User: The target is a bacterial acylphosphatase.

Target sequence: MIRKHVIVQGHVQGVGFRYYTRGKAERWGLTGYVHNLPDGSVEVEIEGEQAAVARMLAWLQTGPSSAVVAQTRVKDVPVTGESRFSVIH

Starting nanobody, numbered sequentially along the chain: QVQLVETGGGSVQAGDSLTLSCAASERIDSILSIGWYRQVPGKEREPVAALIIIFDSTNYADSVEGRFTISRDNAKNTMYLRMSSLKPEDTAVYYCAARYRPNRGTPYTYWGQGTQVTVSS

A model of the two together, with the target as the first chain:
Amino acid sequence: MIRKHVIVQGHVQGVGFRYYTRGKAERWGLTGYVHNLPDGSVEVEIEGEQAAVARMLAWLQTGPSSAVVAQTRVKDVPVTGESRFSVIH
Amino acid sequence: QVQLVETGGGSVQAGDSLTLSCAASERIDSILSIGWYRQVPGKEREPVAALIIIFDSTNYADSVEGRFTISRDNAKNTMYLRMSSLKPEDTAVYYCAARYRPNRGTPYTYWGQGTQVTVSS
Repeated sequence: MIRKHVIVQGHVQGVGFRYYTRGKAERWGLTGYVHNLPDGSVEVEIEGEQAAVARMLAWLQTGPSSAVVAQTRVKDVPVTGESRFSVIH
Repeated sequence: QVQLVETGGGSVQAGDSLTLSCAASERIDSILSIGWYRQVPGKEREPVAALIIIFDSTNYADSVEGRFTISRDNAKNTMYLRMSSLKPEDTAVYYCAARYRPNRGTPYTYWGQGTQVTVSS
């Protein structure tokens, strides 16, 4: 079990990014959250098995077809034992 | 239960400065992120500024960048928004928000009650 904090920059708000991210997390057995930031970027934390986390990190490089991901920033964070994936407003 | 109380709002003229405070009932250094939002009647609440704890960095809406500064004082459990070069379009109710994770369970956001800022031309 590992947990990553991710900032996704680009044209990533108002394009369903948060909801597609939740869909992927649920499908791949990941917990955490997704949240819009003031500058138009998206903040994501994902927790789960290393292979599943790696899969999500790869998907976050592109996001849904309506998004344009310019850059991601990733940092390791402590696991929390969170039981679900939440869209935070 | 975490409670957040905003103070420092008021009426000022364009070009003035104003500092908002947000006092938390629990230690602010255990919070995942903290931020300020504002709302004009009839519109959705919009994010203004955030402290991103894990990156030790600040994040601002384009409309306020360079004019507003978010900060914290962990010893006083208090967050601040220093607003300079205020414009009439900054008129809104300002809310502080803290995103908190309990020892277990789903993270959630606590909101203050809001403080009015009015900027006259």

Reply: All the structures and outcomes here are computed rather than measured, so real binding may differ.

User: What happens with R99I, R101Y and T109V in the binder's CDR3?

Reply: The variant is a predicted loss against the starting design, which remains the running best. The edits remove two positive charges and make the loop more hydrophobic. Neither design has a reliable placement on the target, so contacts cannot explain the difference.

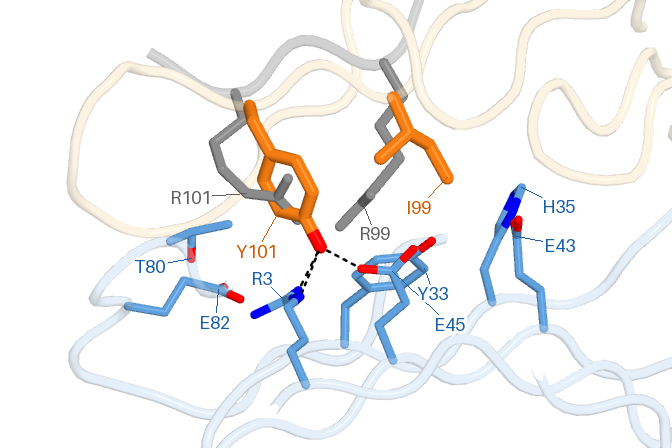
R99I and R101Y are shown with target Tyr33, His35, Glu43 and Glu45, with old side chains in gray, new ones in orange and target residues in blue. Dashes in these pictures mark polar contacts in a single prediction; the text goes by what most predictions agree on, which may be fewer bonds.

User: What about R99V with R101W?

Reply: This is also a predicted loss. A small branched side chain and a bulky aromatic one replace the same CDR3 arginines. The binder's position stays uncertain, and the effects of the two edits cannot be separated here.

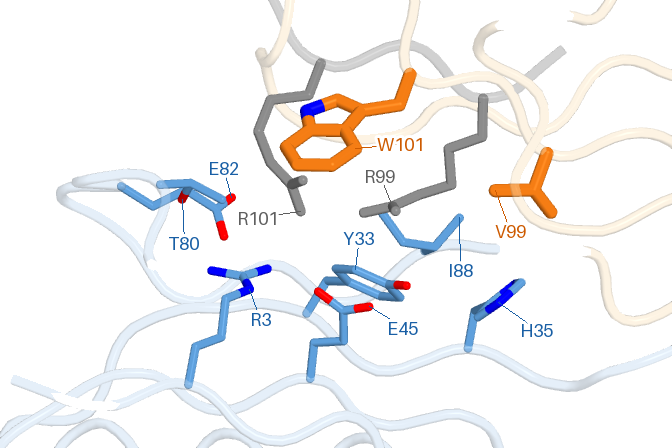
R99V and R101W appear with target Arg3, Tyr33, His35 and Glu45.

User: How does I52K in CDR2 fare?

Reply: It brings a predicted loss. Lysine puts a flexible, charged chain in place of a compact hydrophobic one. The position may prefer a nonpolar residue, though there is no dependable pose to confirm that.

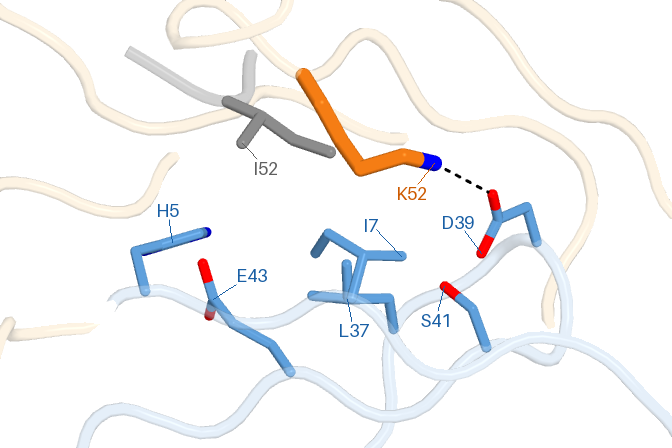
I52K is shown with target His5, Leu37, Asp39 and Glu43.

User: And I54L together with R99L?

Reply: The prediction is essentially unchanged, so the starting design stays the running best. The CDR2 edit only moves a branch in a hydrophobic side chain, while the CDR3 edit removes a charge. With the placement unresolved, both could be neutral or they could offset each other.

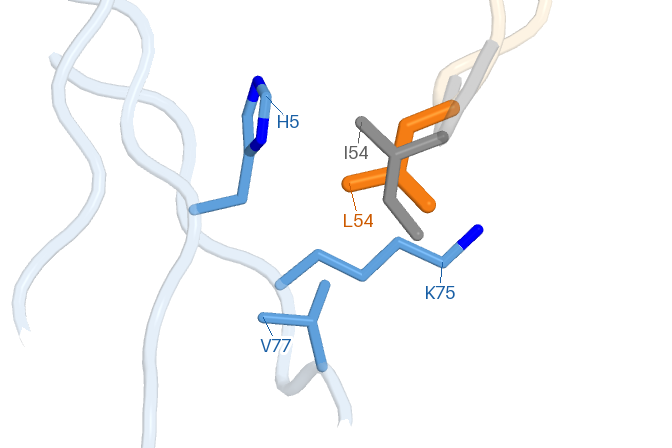
I54L is drawn with target His5, Lys75 and Val77.

User: What does R101E do?

Reply: Reversing this CDR3 charge gives a predicted loss. That suggests arginine suits the position better than glutamate, although no target partner can be assigned with confidence.

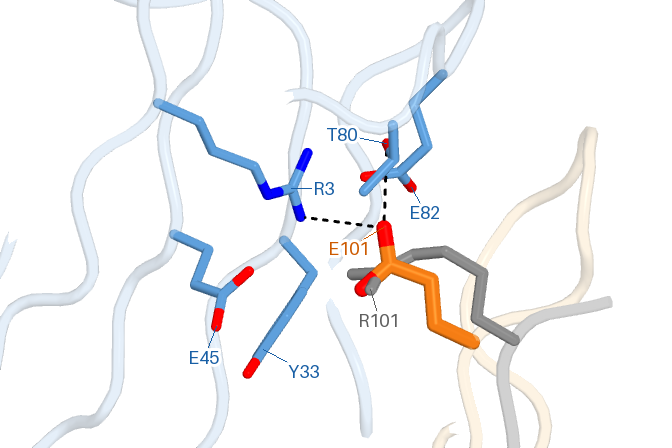
R101E appears with target Arg3, Glu45, Thr80 and Glu82.

User: What about R101W alone?

Reply: It is a predicted loss too. The pose remains uncertain, but this variant shows that trading binder Arg101 for a large aromatic ring is unfavorable even with Arg99 intact.

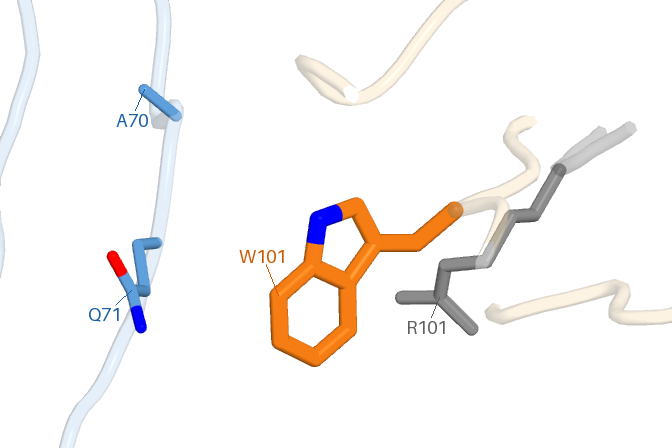
R101W is shown with target Ala70 and Gln71, with the old binder laid onto the new pose.

User: How do I54Y and G105A do together?

Reply: The pair produces a predicted loss. Tyrosine adds an aromatic ring to CDR2, and alanine restricts the CDR3 backbone where glycine allows more freedom. Either could be responsible, and no trustworthy contacts distinguish them.

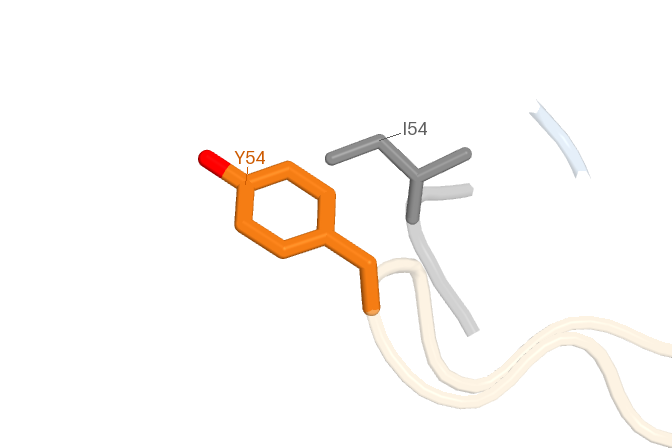
I54Y is shown with the old binder laid onto the new pose and no target residue close enough to draw.

User: And I54M?

Reply: A predicted loss follows. Methionine keeps this CDR2 position hydrophobic but is longer and more flexible than isoleucine. Shape may therefore matter here, though the binder still has no settled position.

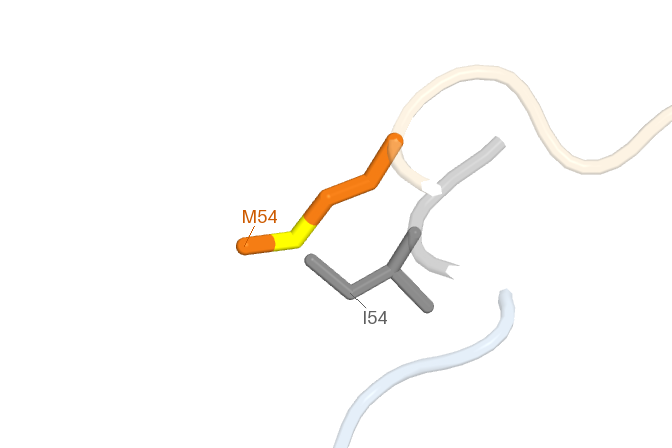
I54M appears with the old binder overlaid on the new pose and no target residue within drawing range.

User: What comes of I52F, N59Y and R99I?

Reply: Together they give a predicted loss. CDR2 acquires two aromatic rings and CDR3 loses a charge. The added hydrophobic surface yields no clear binding mode, and no single edit can be blamed.

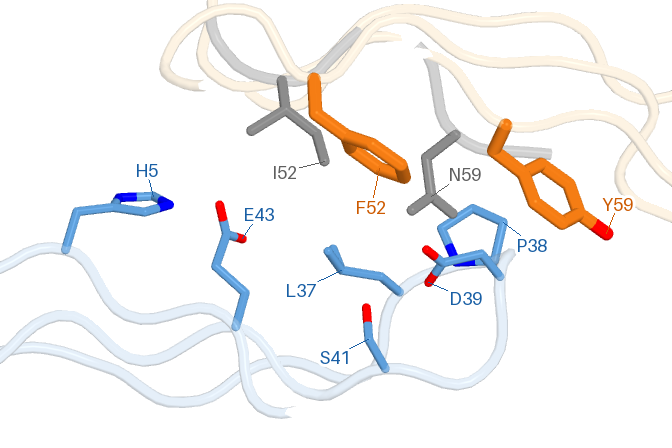
I52F and N59Y are drawn with target Leu37, Pro38, Asp39 and Ser41.

User: What about P107Y?

Reply: The result is a predicted loss. Replacing proline frees the CDR3 backbone and adds a large side chain. That could alter the loop's shape, but the complex is too uncertain to tell.

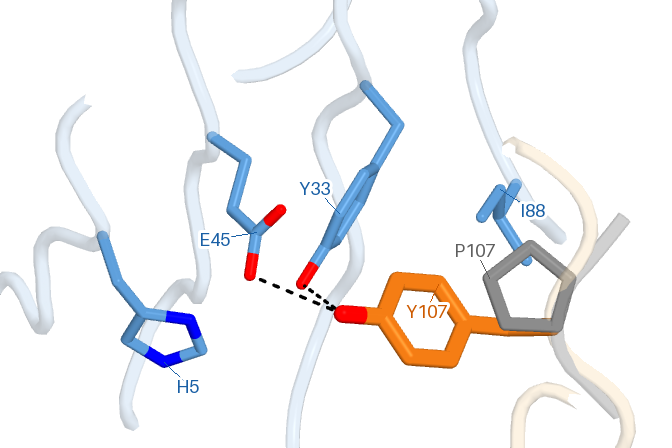
P107Y is shown with target His5, Tyr33, Glu45 and Ile88, with the old binder laid onto the new pose.

User: How about I54E, N59R and N103T?

Reply: This combination is a predicted loss. It introduces opposite charges into CDR2 and exchanges one small polar residue for another in CDR3. There are no reliable contacts to account for the outcome.

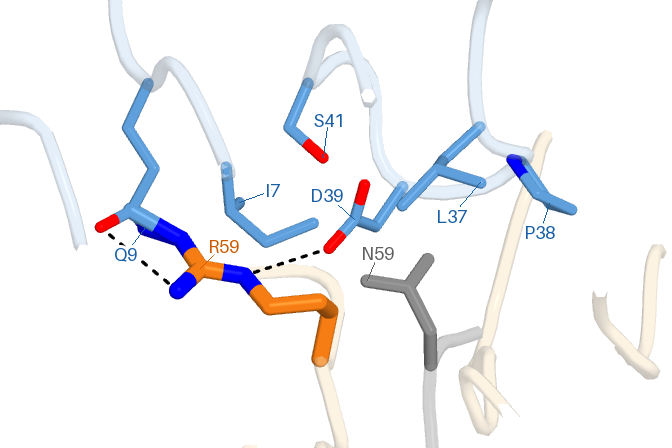
N59R appears with target Leu37, Pro38, Asp39 and Ser41.

User: What does I54K do?

Reply: It leads to a predicted loss, again without a well-defined pose. Like methionine, lysine is long and unbranched, so the two results fit a preference for a compact hydrophobic side chain at binder position 54.

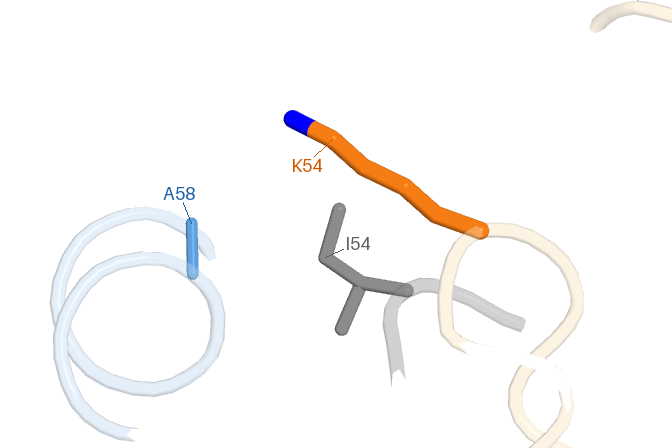
I54K is drawn with target Ala58, with the old binder overlaid on the new pose.

User: And A50D, R99N and T106S?

Reply: They amount to a predicted loss, leaving the starting design as the running best. Adding an acid to CDR2 and removing an arginine from CDR3 shifts the charge toward negative, while T106S trims a methyl group. The placement is too doubtful to show which matters.

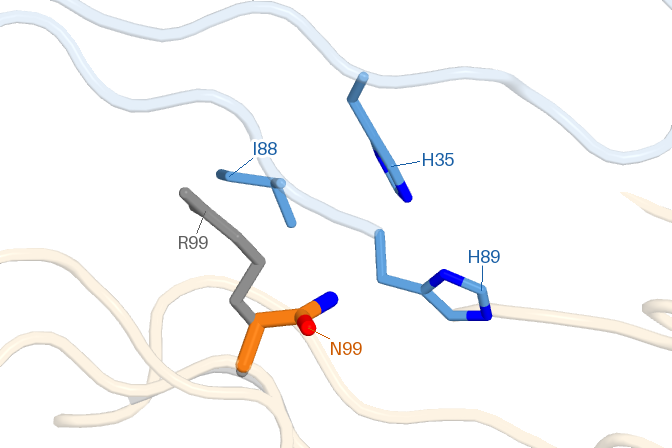
R99N is shown with target His35, Ile88 and His89, with the old binder laid onto the new pose.

User: What happens with F55W?

Reply: This edit gives a predicted gain, and the variant becomes the running best. With Phe55 in CDR2, the binder has no reliable placement. With Trp55, it settles against the target's beta strands, where the new residue hydrogen-bonds to target His5 and rests against Ile7, Arg73, Val74 and Lys75.

Tryptophan offers a broader ring system than phenylalanine, along with an NH group that can donate a hydrogen bond. That plausibly suits a patch where a histidine lies beside hydrophobic residues and the long carbon stems of arginine and lysine. Because this is the only edit, the gain can be credited to it.

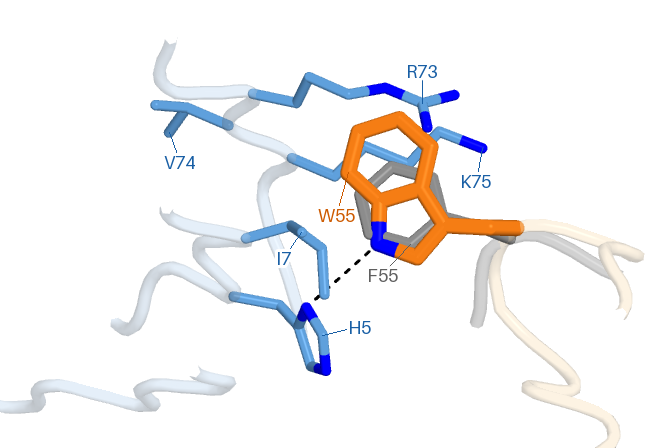
F55W appears with target His5, Ile7, Arg73, Val74 and Lys75.

User: What do I31L and L32I in CDR1 do on that background?

Reply: They bring a predicted gain, and both join Trp55 in the running best. Binder residue 31 has no consistent contact with the target before or after. Binder Leu32 lies against target Tyr33, whereas Ile32 only grazes His5, Tyr33 and Glu43, so the local contacts do not explain the gain.

The new interactions arise in CDR3. Binder Gly105 forms backbone hydrogen bonds with target Thr80, and binder Thr106 leans against target Glu82. The altered branching in CDR1 may shift how the neighboring loop sits, but neither edit can take the credit alone.

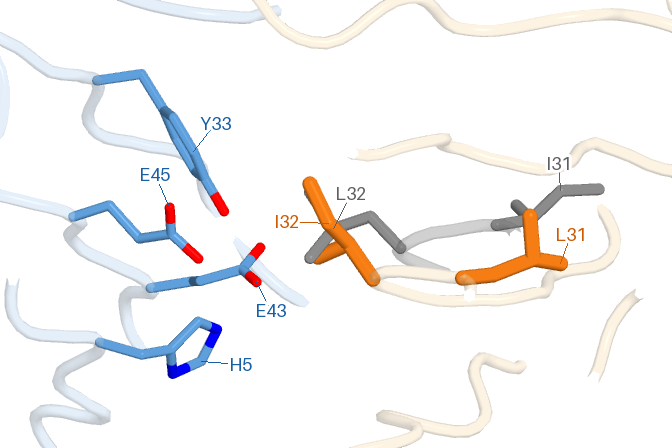
I31L and L32I are shown with target His5, Tyr33, Glu43 and Glu45.

User: How do I54L, R99K and T109L fare?

Reply: The variant is a large predicted gain, and all three edits carry into the running best. In CDR2, Leu54 keeps isoleucine's packing with target His5 and Lys75 and its backbone hydrogen bond to Lys75, and also reaches Val77. In CDR3, Lys99 preserves arginine's hydrogen bond to target His35 and salt bridge with Glu43, while adding contact with Tyr33. Leu109 meets target Ile88, where Thr109 has no lasting contact.

Elsewhere, binder Ile32 settles against target Tyr33, framework Tyr37 hydrogen-bonds to target His35, and binder Tyr108 hydrogen-bonds to target Arg3. The hydrogen bonds from binder Gly105 to target Thr80 and from binder Thr106 to target Glu82 disappear, so they seem dispensable.

A likely reading is that the edits extend nonpolar contact while keeping the polar interactions at positions 54 and 99. Their individual shares are unknown, and I54L gives no net change when paired with R99L in the starting design.

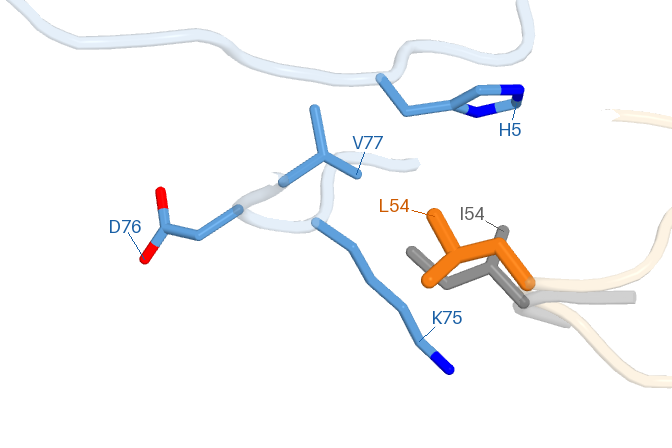
I54L is drawn with target His5, Lys75, Asp76 and Val77.

User: What about W55Y?

Reply: It causes a large predicted loss, so the running best keeps Trp55. Tyr55 still hydrogen-bonds to target His5, now packs against it too, and stays in contact with Ile7, Arg73 and Lys75. However, it no longer reaches Val74.

Farther away, binder Ile32 and Tyr108 lose their packing with target Tyr33, and Tyr108 loses its hydrogen bond to target Arg3. New contacts from binder Lys99 to target His35 and from binder Pro107 to target Tyr33 and Ile88 do not appear to compensate. Since phenylalanine and tyrosine both fare worse than tryptophan, the size and shape of the fused rings probably matter beyond the hydrogen bond.

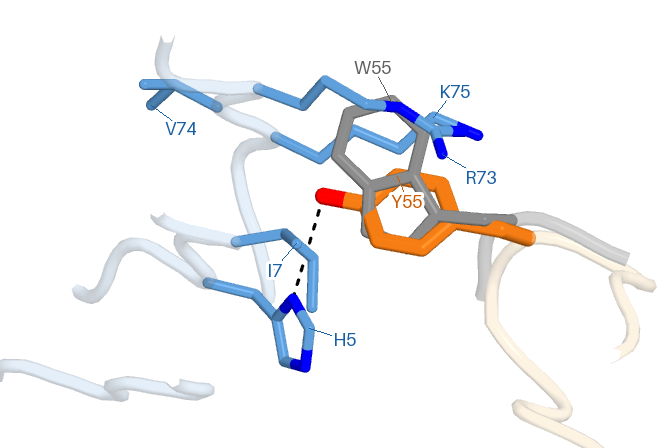
W55Y appears with target His5, Ile7, Arg73, Val74 and Lys75.

User: And L54Y with L109I?

Reply: A large predicted loss results, and neither edit is kept. Binder Tyr54 retains contact with target His5 and Val77 and the backbone hydrogen bond to Lys75, but loses leucine's packing against Lys75. Binder Ile109 touches target Ile88, as leucine does.

Binder Ile32 again loses its packing with target Tyr33, and the hydrogen bonds from binder Tyr37 to target His35 and from binder Tyr108 to target Arg3 vanish. Binder Lys99 and Pro107 pick up the same contacts as with W55Y, suggesting a similar shift across the interface. A poorly fitting ring at position 54 would agree with the earlier variant containing I54Y, but neither variant isolates that edit, and L109I may contribute.

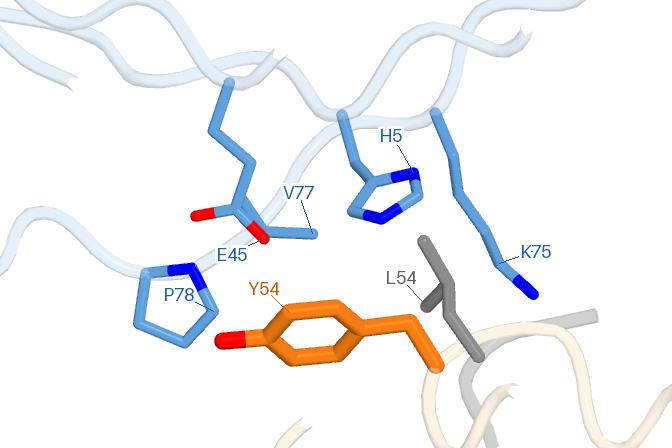
L54Y is shown with target His5, Glu45, Lys75, Val77 and Pro78.

User: Which design is best overall?

Reply: It is the one carrying I31L, L32I, I54L, F55W, R99K and T109L, a large predicted gain over the start with a confidently modelled interface.

Its sequence: QVQLVETGGGSVQAGDSLTLSCAASERIDSLISIGWYRQVPGKEREPVAALIILWDSTNYADSVEGRFTISRDNAKNTMYLRMSSLKPEDTAVYYCAAKYRPNRGTPYLYWGQGTQVTVSS

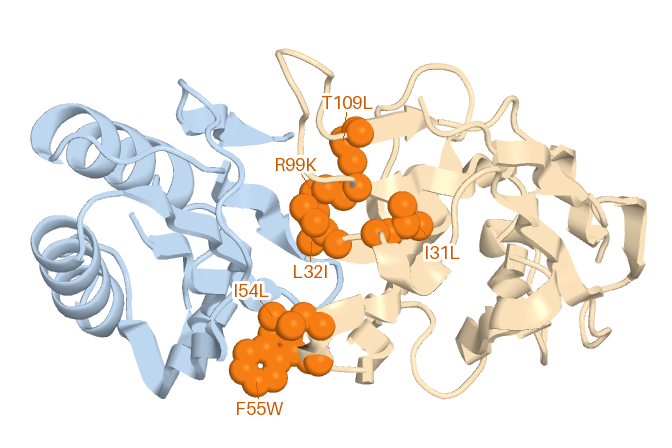
The whole final complex is shown with the target in pale blue, the binder in pale orange and the side chains that differ from the start as orange spheres.

User: What does this target want from a binder?

Reply: The predictions favor hydrophobic coverage of its strands, supported by matched polar groups. The clearest preference is tryptophan at binder position 55, against target His5, Ile7 and Arg73 through Lys75. Beside it, a branched aliphatic residue such as Leu54 reaches target Val77. Binder Ile52 covers target Leu37, binder Pro47 and Ala50 meet target Pro38, and binder Asn59 hydrogen-bonds to target Asp39.

In CDR3, they favor positive side chains at 99 and 101, paired with target Glu43 and Glu45 respectively, even though binder Arg101 lies near the like charge of target Arg3. Binder Tyr108 hydrogen-bonds to target Arg3 and Glu82 and joins Leu109 in covering target Ile88. Outside that loop, binder Ile32 and Tyr37 engage target Tyr33 and His35 respectively.

The predictions disfavor a smaller ring at binder position 55, lysine at 52 or 54, methionine at 54, glutamate or tryptophan at 101, and tyrosine at 107. Tyrosine at 54 and uncharged residues at 99 also look unpromising, though that evidence comes only from combined edits.